# Designing a minibinder for an ABC transporter domain-containing protein

The target is an ABC transporter domain-containing protein from the Terrabacteria group.

Target sequence: MSIVKAMNIKKVYGEGEKFAQTVALDQFNIELEQGEFIAIMGPSGSGKSSLLNVLSGFDQPSSGEVFIQGSNINGMTGDELAIFRRSHIGYIFQEFNLLDSLTIQQNIMLPMILNREEQTSMNEKADELMERLGILSIKYKYPYQVSGGQQQRAAVCRALINETSVIFADEPTGNLDSKSSKAVLGFLEETNKKHNTTILLVTHDPIAASYSDKVLFLKDGTIRTQVYKKESKDHFIKHILDNLAVLEEDDYDI

Starting binder: SSEEKAREKLKKIKEAVENGEPVDPELFQEFLEELPKLSPEERRKVLRELADALKDHIWYLFPR

Structure prediction before any mutation:
């Protein structure tokens, strides 16, 4: 069944102003089934970040509704939504957003600490995830003492710690070198394939997008086309690149 | 009291975060050990204060 559903989403910035409005999303619809891994690609200004913010509940749509696990998140109070996000949604940021004053282990544990209803052994849960992601050895280090790739692995652990079923990832490899990127994307692919975690990833990188099952191409706030992974990643990357080229031609001014 | 102990530790955690300094991992662990000893109302208040101290870094976990 659909785990993420967005219905007739419109997002307008500058609402109430006659001459400075920007329509970031227009009549946007998307559905993610449980266990899907979907990538969103598109040029600068296509609405990718606006989409991610609306779907995750960080921002309100101008019209339309978003449902996550059957719950209409636009009908929640701010406190209700914060609790819902901690329990059901993992978020991965390009800039990691780890707290430098806390150790890696403590950063990973924060969603459990704040979510009072989870009274299990927090240290054991965090250590198990860190072992799976190959960062157990740095659990007592601070973010400034480890690499960006290790920081992003910690952010993945934090996103998964409350057994979240949906991950939203915003350019998760944008600040990483090639080796670190492959490691992070490989862990995301593993959690999707082995743990049935639903992932929506926003990226401009065709290699990152190739880890998904399907790519949606966004331009001017609407989905223009999509490509399914049917063969190898190499064939998928080629199809992604072909679609990006077509998308850019539509943007051409003579 | 357990609430006094938790708030004393929280004050030190808040100072370290505010100053951009590392929080002593033992201090943080001791703070966590006090939380189960609090009443539900006390725990809620203490965790809210922790959340407020950290929210510039973990804002996605809190209301905007």
């Amino acid at each position: 069944m659909s785990i993420v559903k967005a219905m007739n989403i419109k997002k307008v910035y500058g609402e109430g102003e006659k001459f400075a409005q920007t329509v970031a999303l227009d009549q946007f619809n998307i559905e993610l089934e449980q266990g899907e891994f979907i990538a969103i690609m598109g040029p600068s200004g296509s609405g990718k970040s606006s989409l991610l913010n609306v779907l995750s509940g960080f921002d309100q749509p101008s019209s339309g509704e978003v449902f996550i696990q059957g719950s209409n998140i636009n009908g929640m109070t701010g406190d209700e939504l914060a609790i819902f996000r901690r329990s059901h949604i993992g978020y991965i940021f390009q800039e990691f957003n780890l707290l430098d004053s806390l150790t890696i282990q403590q950063n990973i544990m924060l969603p459990m600490i704040l979510n009072r209803e989870e009274q299990t052994s927090m240290n054991e849960k965090a250590d198990e995830l860190m072992e799976r992601l190959g960062i157990l050895s740095i659990k007592y280090k601070y973010p400034y003492q480890v690499s960006g790739g290790q920081q992003q692995r910690a952010a993945v652990c934090r996103a998964l710690i409350n057994e979240t079923s949906v991950i939203f990832a915003d350019e998760p490899t944008g600040n990483l070198d090639s080796k670190s990127s492959k490691a992070v994307l490989g862990f995301l692919e593993e959690t999707n394939k082995k743990h049935n975690t639903t992932i929506l990833l926003v990226t401009h990188d065709p290699i990152a997008a190739s880890y998904s099952d399907k790519v949606l191409f966004l331009k001017d706030g609407t989905i223009r086309t999509q490509v399914y992974k049917k063969e190898s990643k190499d064939h998928f990357i080629k199809h992604i690149l072909d679609n990006l080229a077509v998308l850019e031609e539509d943007d051409y001014d003579i | 009291s357990s609430e006094e102990k938790a708030r004393e530790k929280l004050k030190k955690i808040k100072e370290a975060v505010e100053n951009g300094e590392p929080v002593d991992p033992e201090l943080f662990q001791e703070f966590l050990e006090e939380l189960p000893k609090l009443s539900p109302e006390e725990r809620r208040k203490v965790l809210r204060e922790l959340a407020d101290a950290l929210k510039d870094h973990i804002w996605y976990l809190f209301p905007r």

None of these binders has been made or tested, so all structures and binding outcomes are computed predictions.

## Helix 3 and the loops

If G20T+R44D+L47V is introduced into the starting binder, the predicted verdict is little change, so the start remains the template. In binder helix 3, Asp44 forms a salt bridge with target Arg116, and Val47 adds contact with target Leu114. Binder Thr20 only grazes the target, as glycine does. Binder Arg64 loses a hydrogen bond, possibly offsetting the gains.

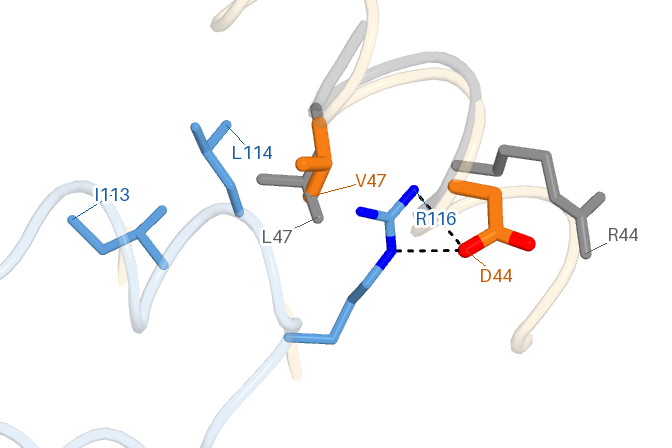
L47V and R44D near target Ile113, Leu114 and Arg116, with old side chains gray, new ones orange and target residues blue. Dashes in these pictures mark polar contacts in a single prediction; the text counts only contacts that most of the models share.

Variant V17T+P22Y+P63M gives a large predicted affinity loss. The binder gives up Val17's contact with target Leu99 and Pro22's with target Tyr142. In the binder's tail, Met63 leaves proline's site on target Gly78, Asp79 and Ala82 for target Phe58 and Arg85, and both its neighbors lose hydrogen bonds. Removing two rigid prolines may loosen both loops.

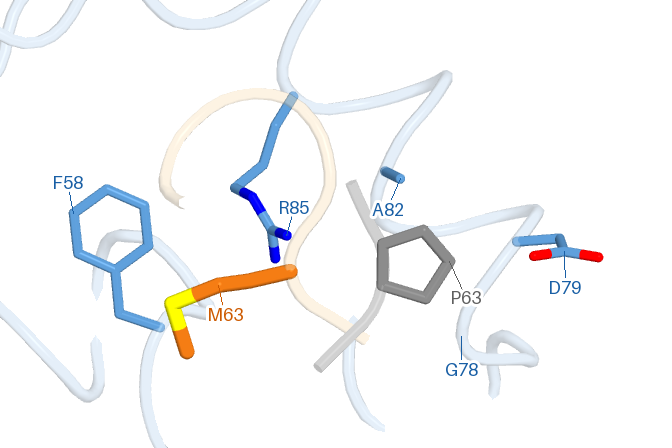
P63M with target Phe58, Gly78, Asp79, Ala82 and Arg85.

## Helix 2 and the tail

Should F28K+L47M be adopted, the target is expected to be held far more weakly. No reliable complex emerges. In the template, Phe28 of helix 2 rests against target Leu102, Gln106 and Ile113, and Leu47 meets target Arg116. A charged lysine on that largely nonpolar patch seems the likelier problem.

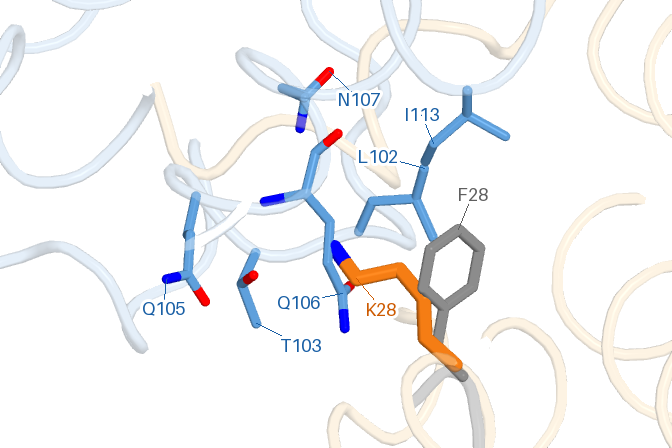
F28K overlaid on the template's pose, near target Leu102, Gln106 and Ile113.

Bottom line on F31W+R64L: improved predicted binding, and this becomes the template. In binder helix 2, the larger Trp31 reaches target Ile113, where phenylalanine has no steady contact. The binder's terminal Leu64 gives up arginine's contacts with target Phe58 and just brushes target Asp79, while binder Leu61 gains target Pro111. Extra nonpolar burial may explain the gain, though neither replacement is tested alone.

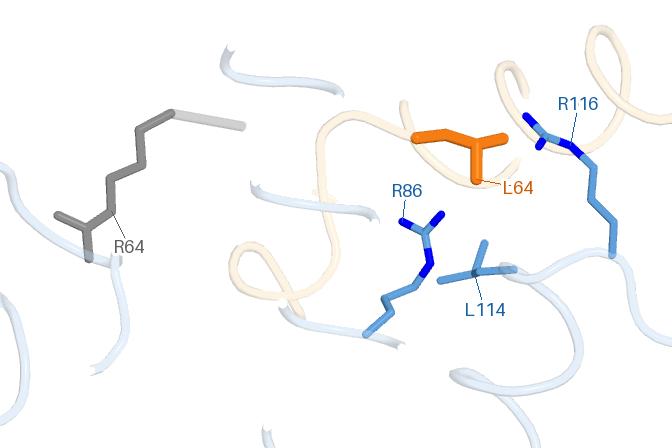
R64L, with the old binder overlaid on the new pose, near target Leu114, Arg116 and Arg86.

## Both ends of helix 3

For the binder carrying V17L+R43W+L61Y, the modelled association is disfavored relative to the template. Binder Trp43 adds target Leu114 to its contact with target Arg116, which gains hydrogen bonds to the binder's Leu35 and Leu38 backbones. However, binder Tyr61 trades target Leu114 for Arg158, and binder Tyr60 loses target Phe93 and its hydrogen bond to Arg158. Binder position 17 stays peripheral.

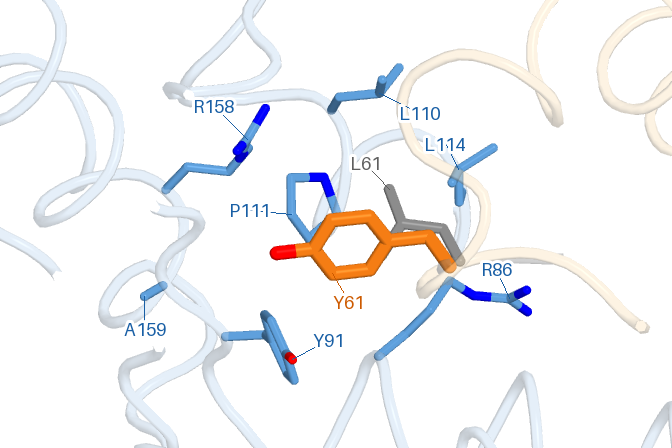
L61Y among target Arg86, Pro111, Leu114 and Arg158.

If R43W+L61Y+F62Y is introduced, the predicted verdict is impairment. Binder Trp43 and the new backbone bonds behave as before. Binder Tyr61 keeps leucine's partners but loses the backbone bond to target Arg86, and binder Tyr62 loses phenylalanine's hold on target Arg85 and Leu114. L61Y is common to both setbacks, suggesting that a bulky, polar ring fits poorly there.

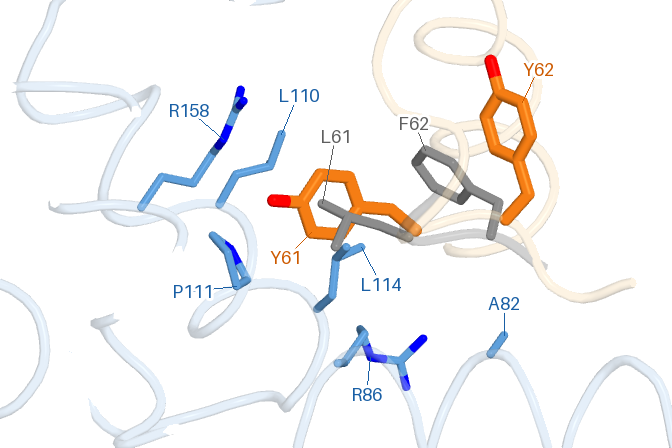
L61Y and F62Y near target Ala82, Arg86, Pro111 and Leu114.

Variant L47Y+P63L+L64D brings a large predicted affinity loss. Binder Tyr47 adds a hydrogen bond to the backbone of target Ile113, but binder Leu63 largely loses proline's seat on target Gly78, Asp79 and Ala82. Binder Asp64 settles against target Gly78, where the neighboring Asp79 might repel it.

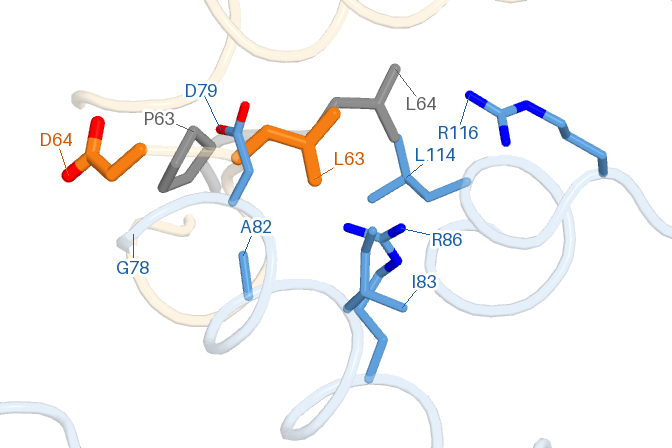
P63L and L64D near target Gly78, Asp79 and Ala82.

Should P25I+P40D+R43W be adopted, the target is predicted to be held more tightly, so this becomes the template. In helix 2, binder Ile25 sits against target Thr103, which proline only skims. In helix 3, binder Asp40 creates a salt bridge with target Arg116, while Trp43 covers target Leu114 and Arg116, again accompanied by the Leu35 and Leu38 backbone bonds. Surrounding this arginine with an acid and an aromatic ring plausibly helps, but the credit belongs to the set.

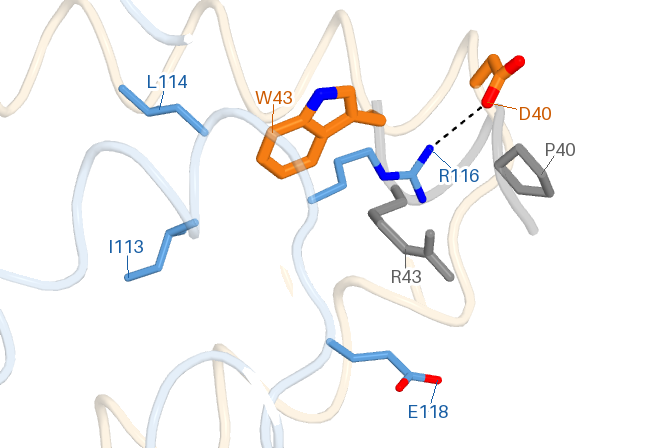
R43W and P40D beside target Ile113, Leu114, Arg116 and Glu118.

## The aromatic patch and its surroundings

Bottom line on L54W+Y60V: poorer predicted binding. The template's Tyr60 lies against target Phe58, Tyr91 and Phe93 and hydrogen bonds to target Arg85 and Arg158. Valine, presumably too short, keeps only a faint touch on Phe93. Binder Trp54 adds target Leu102, but binder Ile58 loses target Leu99 and Leu110.

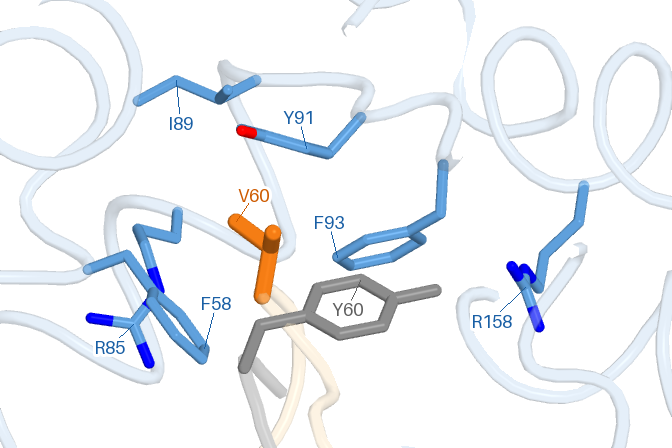
Y60V facing target Phe58, Arg85, Tyr91, Phe93 and Arg158.

For the binder carrying P22R+Q29N+L61K, predicted association is less favorable than the template's. Binder Lys61 abandons target Arg86, Pro111 and Leu114 for Phe93, perhaps because its charge suits that site poorly. The shorter binder Asn29 loses the hydrogen bond to target Gln119. Binder Arg22 gains one to target Tyr144, apparently not enough to compensate.

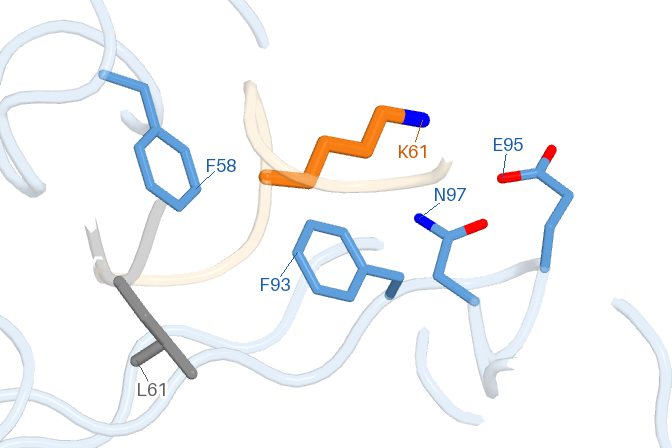
L61K, with the old binder overlaid on the new pose, near target Phe58, Phe93 and Asn97.

If L35V+R44E+F62H is introduced, the computed verdict is impairment. Binder Val35 loses the backbone bond to target Arg116, and binder Glu44 brings a like charge near target Asp79. Binder His62 lets go of target Arg85 and Leu114, while binder Tyr60 loses several contacts. Any of these could contribute.

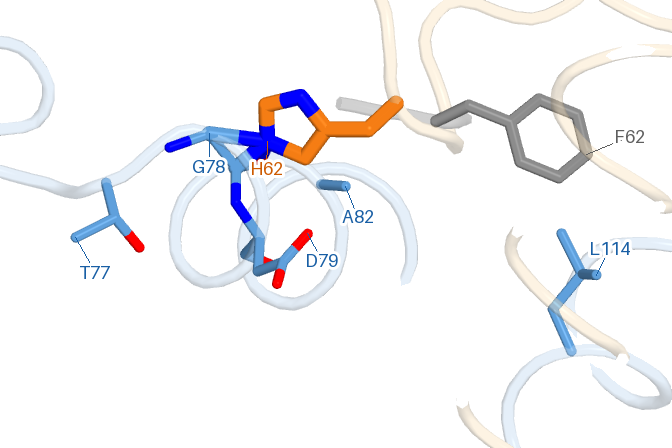
F62H near target Gly78, Asp79, Ala82 and Leu114.

## The rim at target Gln119, and the tail

Variant Q29A+S39Y produces a large predicted affinity loss, with no dependable binding mode. Alanine cannot reproduce binder Gln29's hydrogen bond to target Gln119, and binder loop residue Ser39 only grazes target Arg116 in the template. These modest contacts do not explain so large a drop.

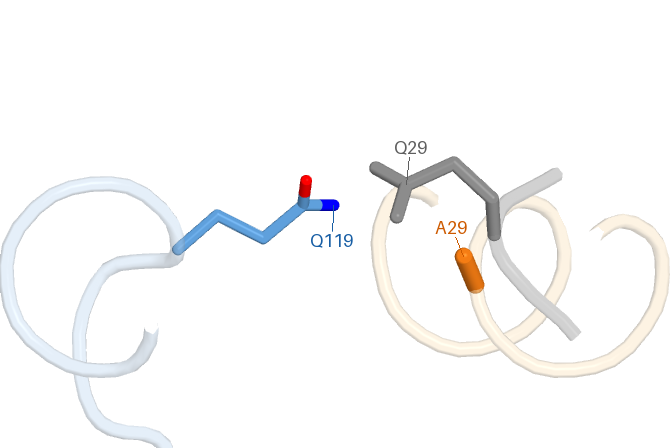
Q29A overlaid on the template's pose, beside target Gln119.

Should Q29L+P63A be adopted, the target is expected to be held more weakly. Binder Leu29 cannot hydrogen bond to target Gln119 either. Binder Ala63 leaves proline's site and makes a backbone bond to target Arg86, while binder Ile58 and Trp59 switch partners, suggesting that proline helps position this whole end.

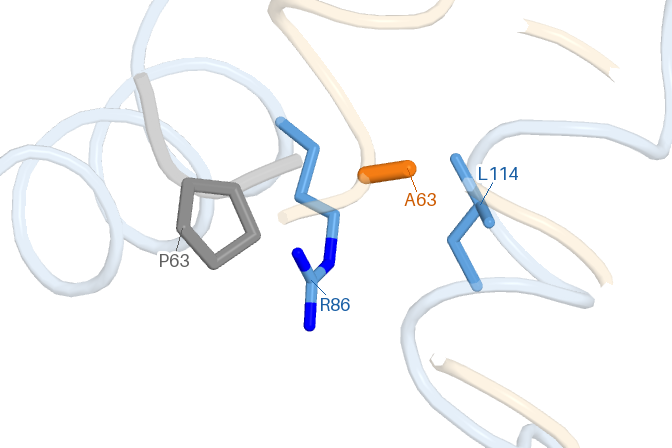
P63A, with the old binder overlaid on the new pose, near target Arg86 and Leu114.

## The nonpolar faces of helices 2 and 3

Bottom line on W43R+H57P+L61Y: much poorer predicted binding, without a credible complex. The binder loses Trp43, which covers target Leu114 and Arg116, and again swaps Leu61 for tyrosine. Proline replaces binder His57, a partner of target Leu99, and may distort helix 3.

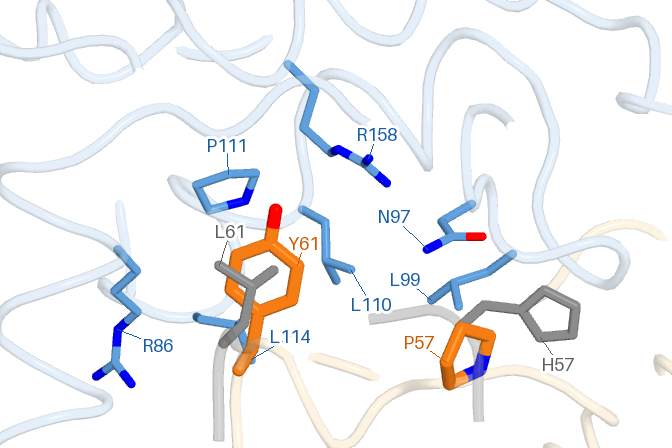
L61Y and H57P near target Arg86, Leu99, Pro111 and Leu114.

For the binder carrying I25W+F28K, modelled association is strongly disfavored, and no pose is trustworthy. Tryptophan may be too bulky for binder Ile25's spot on target Thr103. Lysine again removes binder Phe28's ring from target Leu102 and Ile113, strengthening the suspicion against F28K.

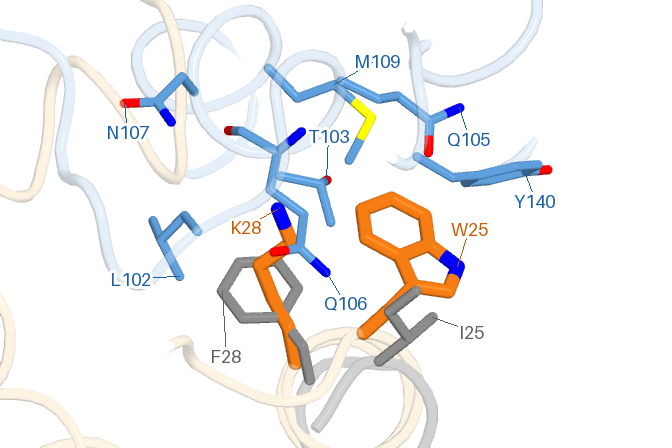
F28K and I25W overlaid on the template's pose, near target Leu102, Thr103 and Gln106.

If I58V+Y60H is introduced, the predicted verdict is essentially no change, and the template stays. Binder Val58 retains target Leu99 and Leu110. Binder His60 keeps all three aromatic partners and the backbone bond to target Arg85, losing only the bond to target Arg158. Set beside Y60V, this suggests the ring matters more than the hydroxyl.

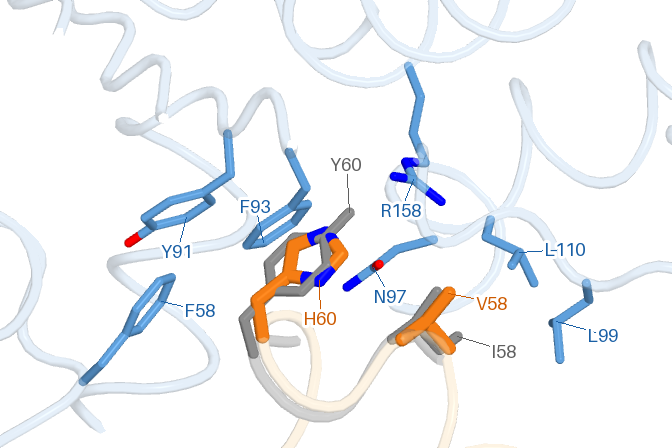
Y60H and I58V among target Phe58, Tyr91, Phe93, Leu99 and Leu110.

## The loop leading into helix 2

Variant V23I+D40N shows a large predicted affinity loss. Binder Ile23 preserves the backbone bonds to target Ser101 and Tyr142 but loses contact with target Leu102. Binder Asn40 reduces the salt bridge with target Arg116 to a hydrogen bond. Fit and charge may both matter, though these small changes hardly account for the size of the loss.

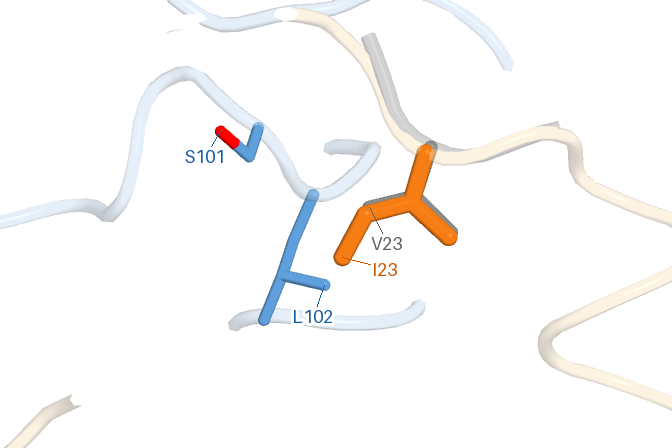
V23I beside target Ser101 and Leu102.

Should P22M+F28N+L50W be adopted, the target is predicted to be held far more weakly, with no convincing pose. Small, polar asparagine is an unlikely substitute for binder Phe28. The binder also loses Pro22, which meets target Tyr142, and tryptophan may crowd Leu50's place against target Leu114.

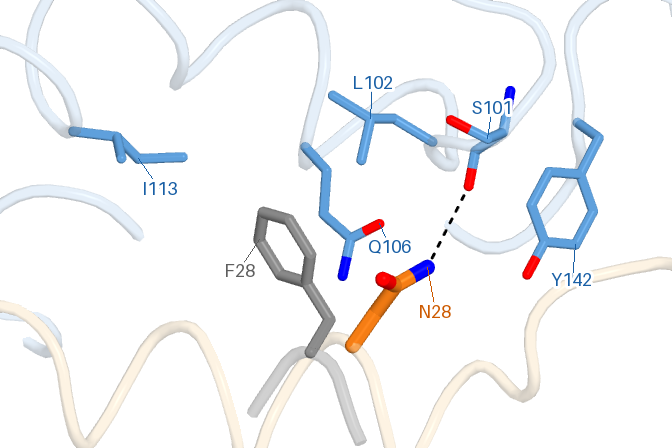
F28N overlaid near target Leu102, Gln106, Ile113 and Tyr142.

## What this target wants

The best design overall carries P25I+F31W+P40D+R43W+R64L and has a confidently predicted interface.

Final binder: SSEEKAREKLKKIKEAVENGEPVDIELFQEWLEELPKLSDEEWRKVLRELADALKDHIWYLFPL

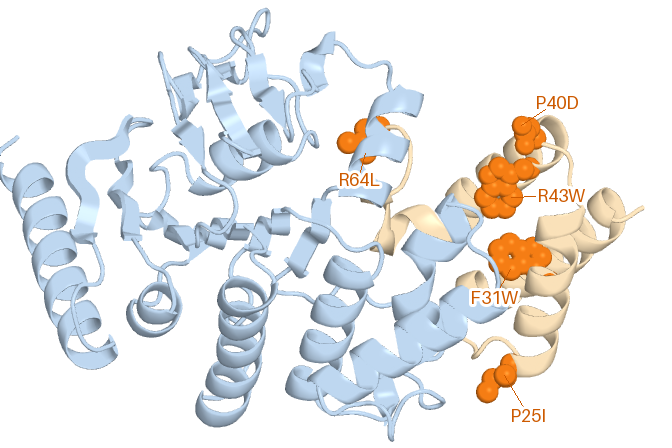
The final complex, with the target pale blue, the binder pale orange and the changed side chains as orange spheres.

The predictions favor nonpolar coverage of target Leu102, Ile113 and Leu114, supplied by binder Phe28, Trp31, Trp43 and Leu61, with Ile25 against target Thr103. They favor an acid at binder position 40 for target Arg116, and a ring at position 60, tyrosine or histidine, for target Phe58, Tyr91 and Phe93. Binder position 58 accepts isoleucine or valine against target Leu99 and Leu110.

At the edges, they favor keeping binder Pro22 and Val23 along target Ser101 and Tyr142, binder Gln29 opposite target Gln119, and the binder's Phe62 and Pro63 near target Arg85 and Ala82.

They disfavor polar side chains at binder position 28, tyrosine or lysine at 61, proline at 57, losing Pro63, and possibly acids near target Asp79. Because every variant combines replacements, each of these preferences remains an inference.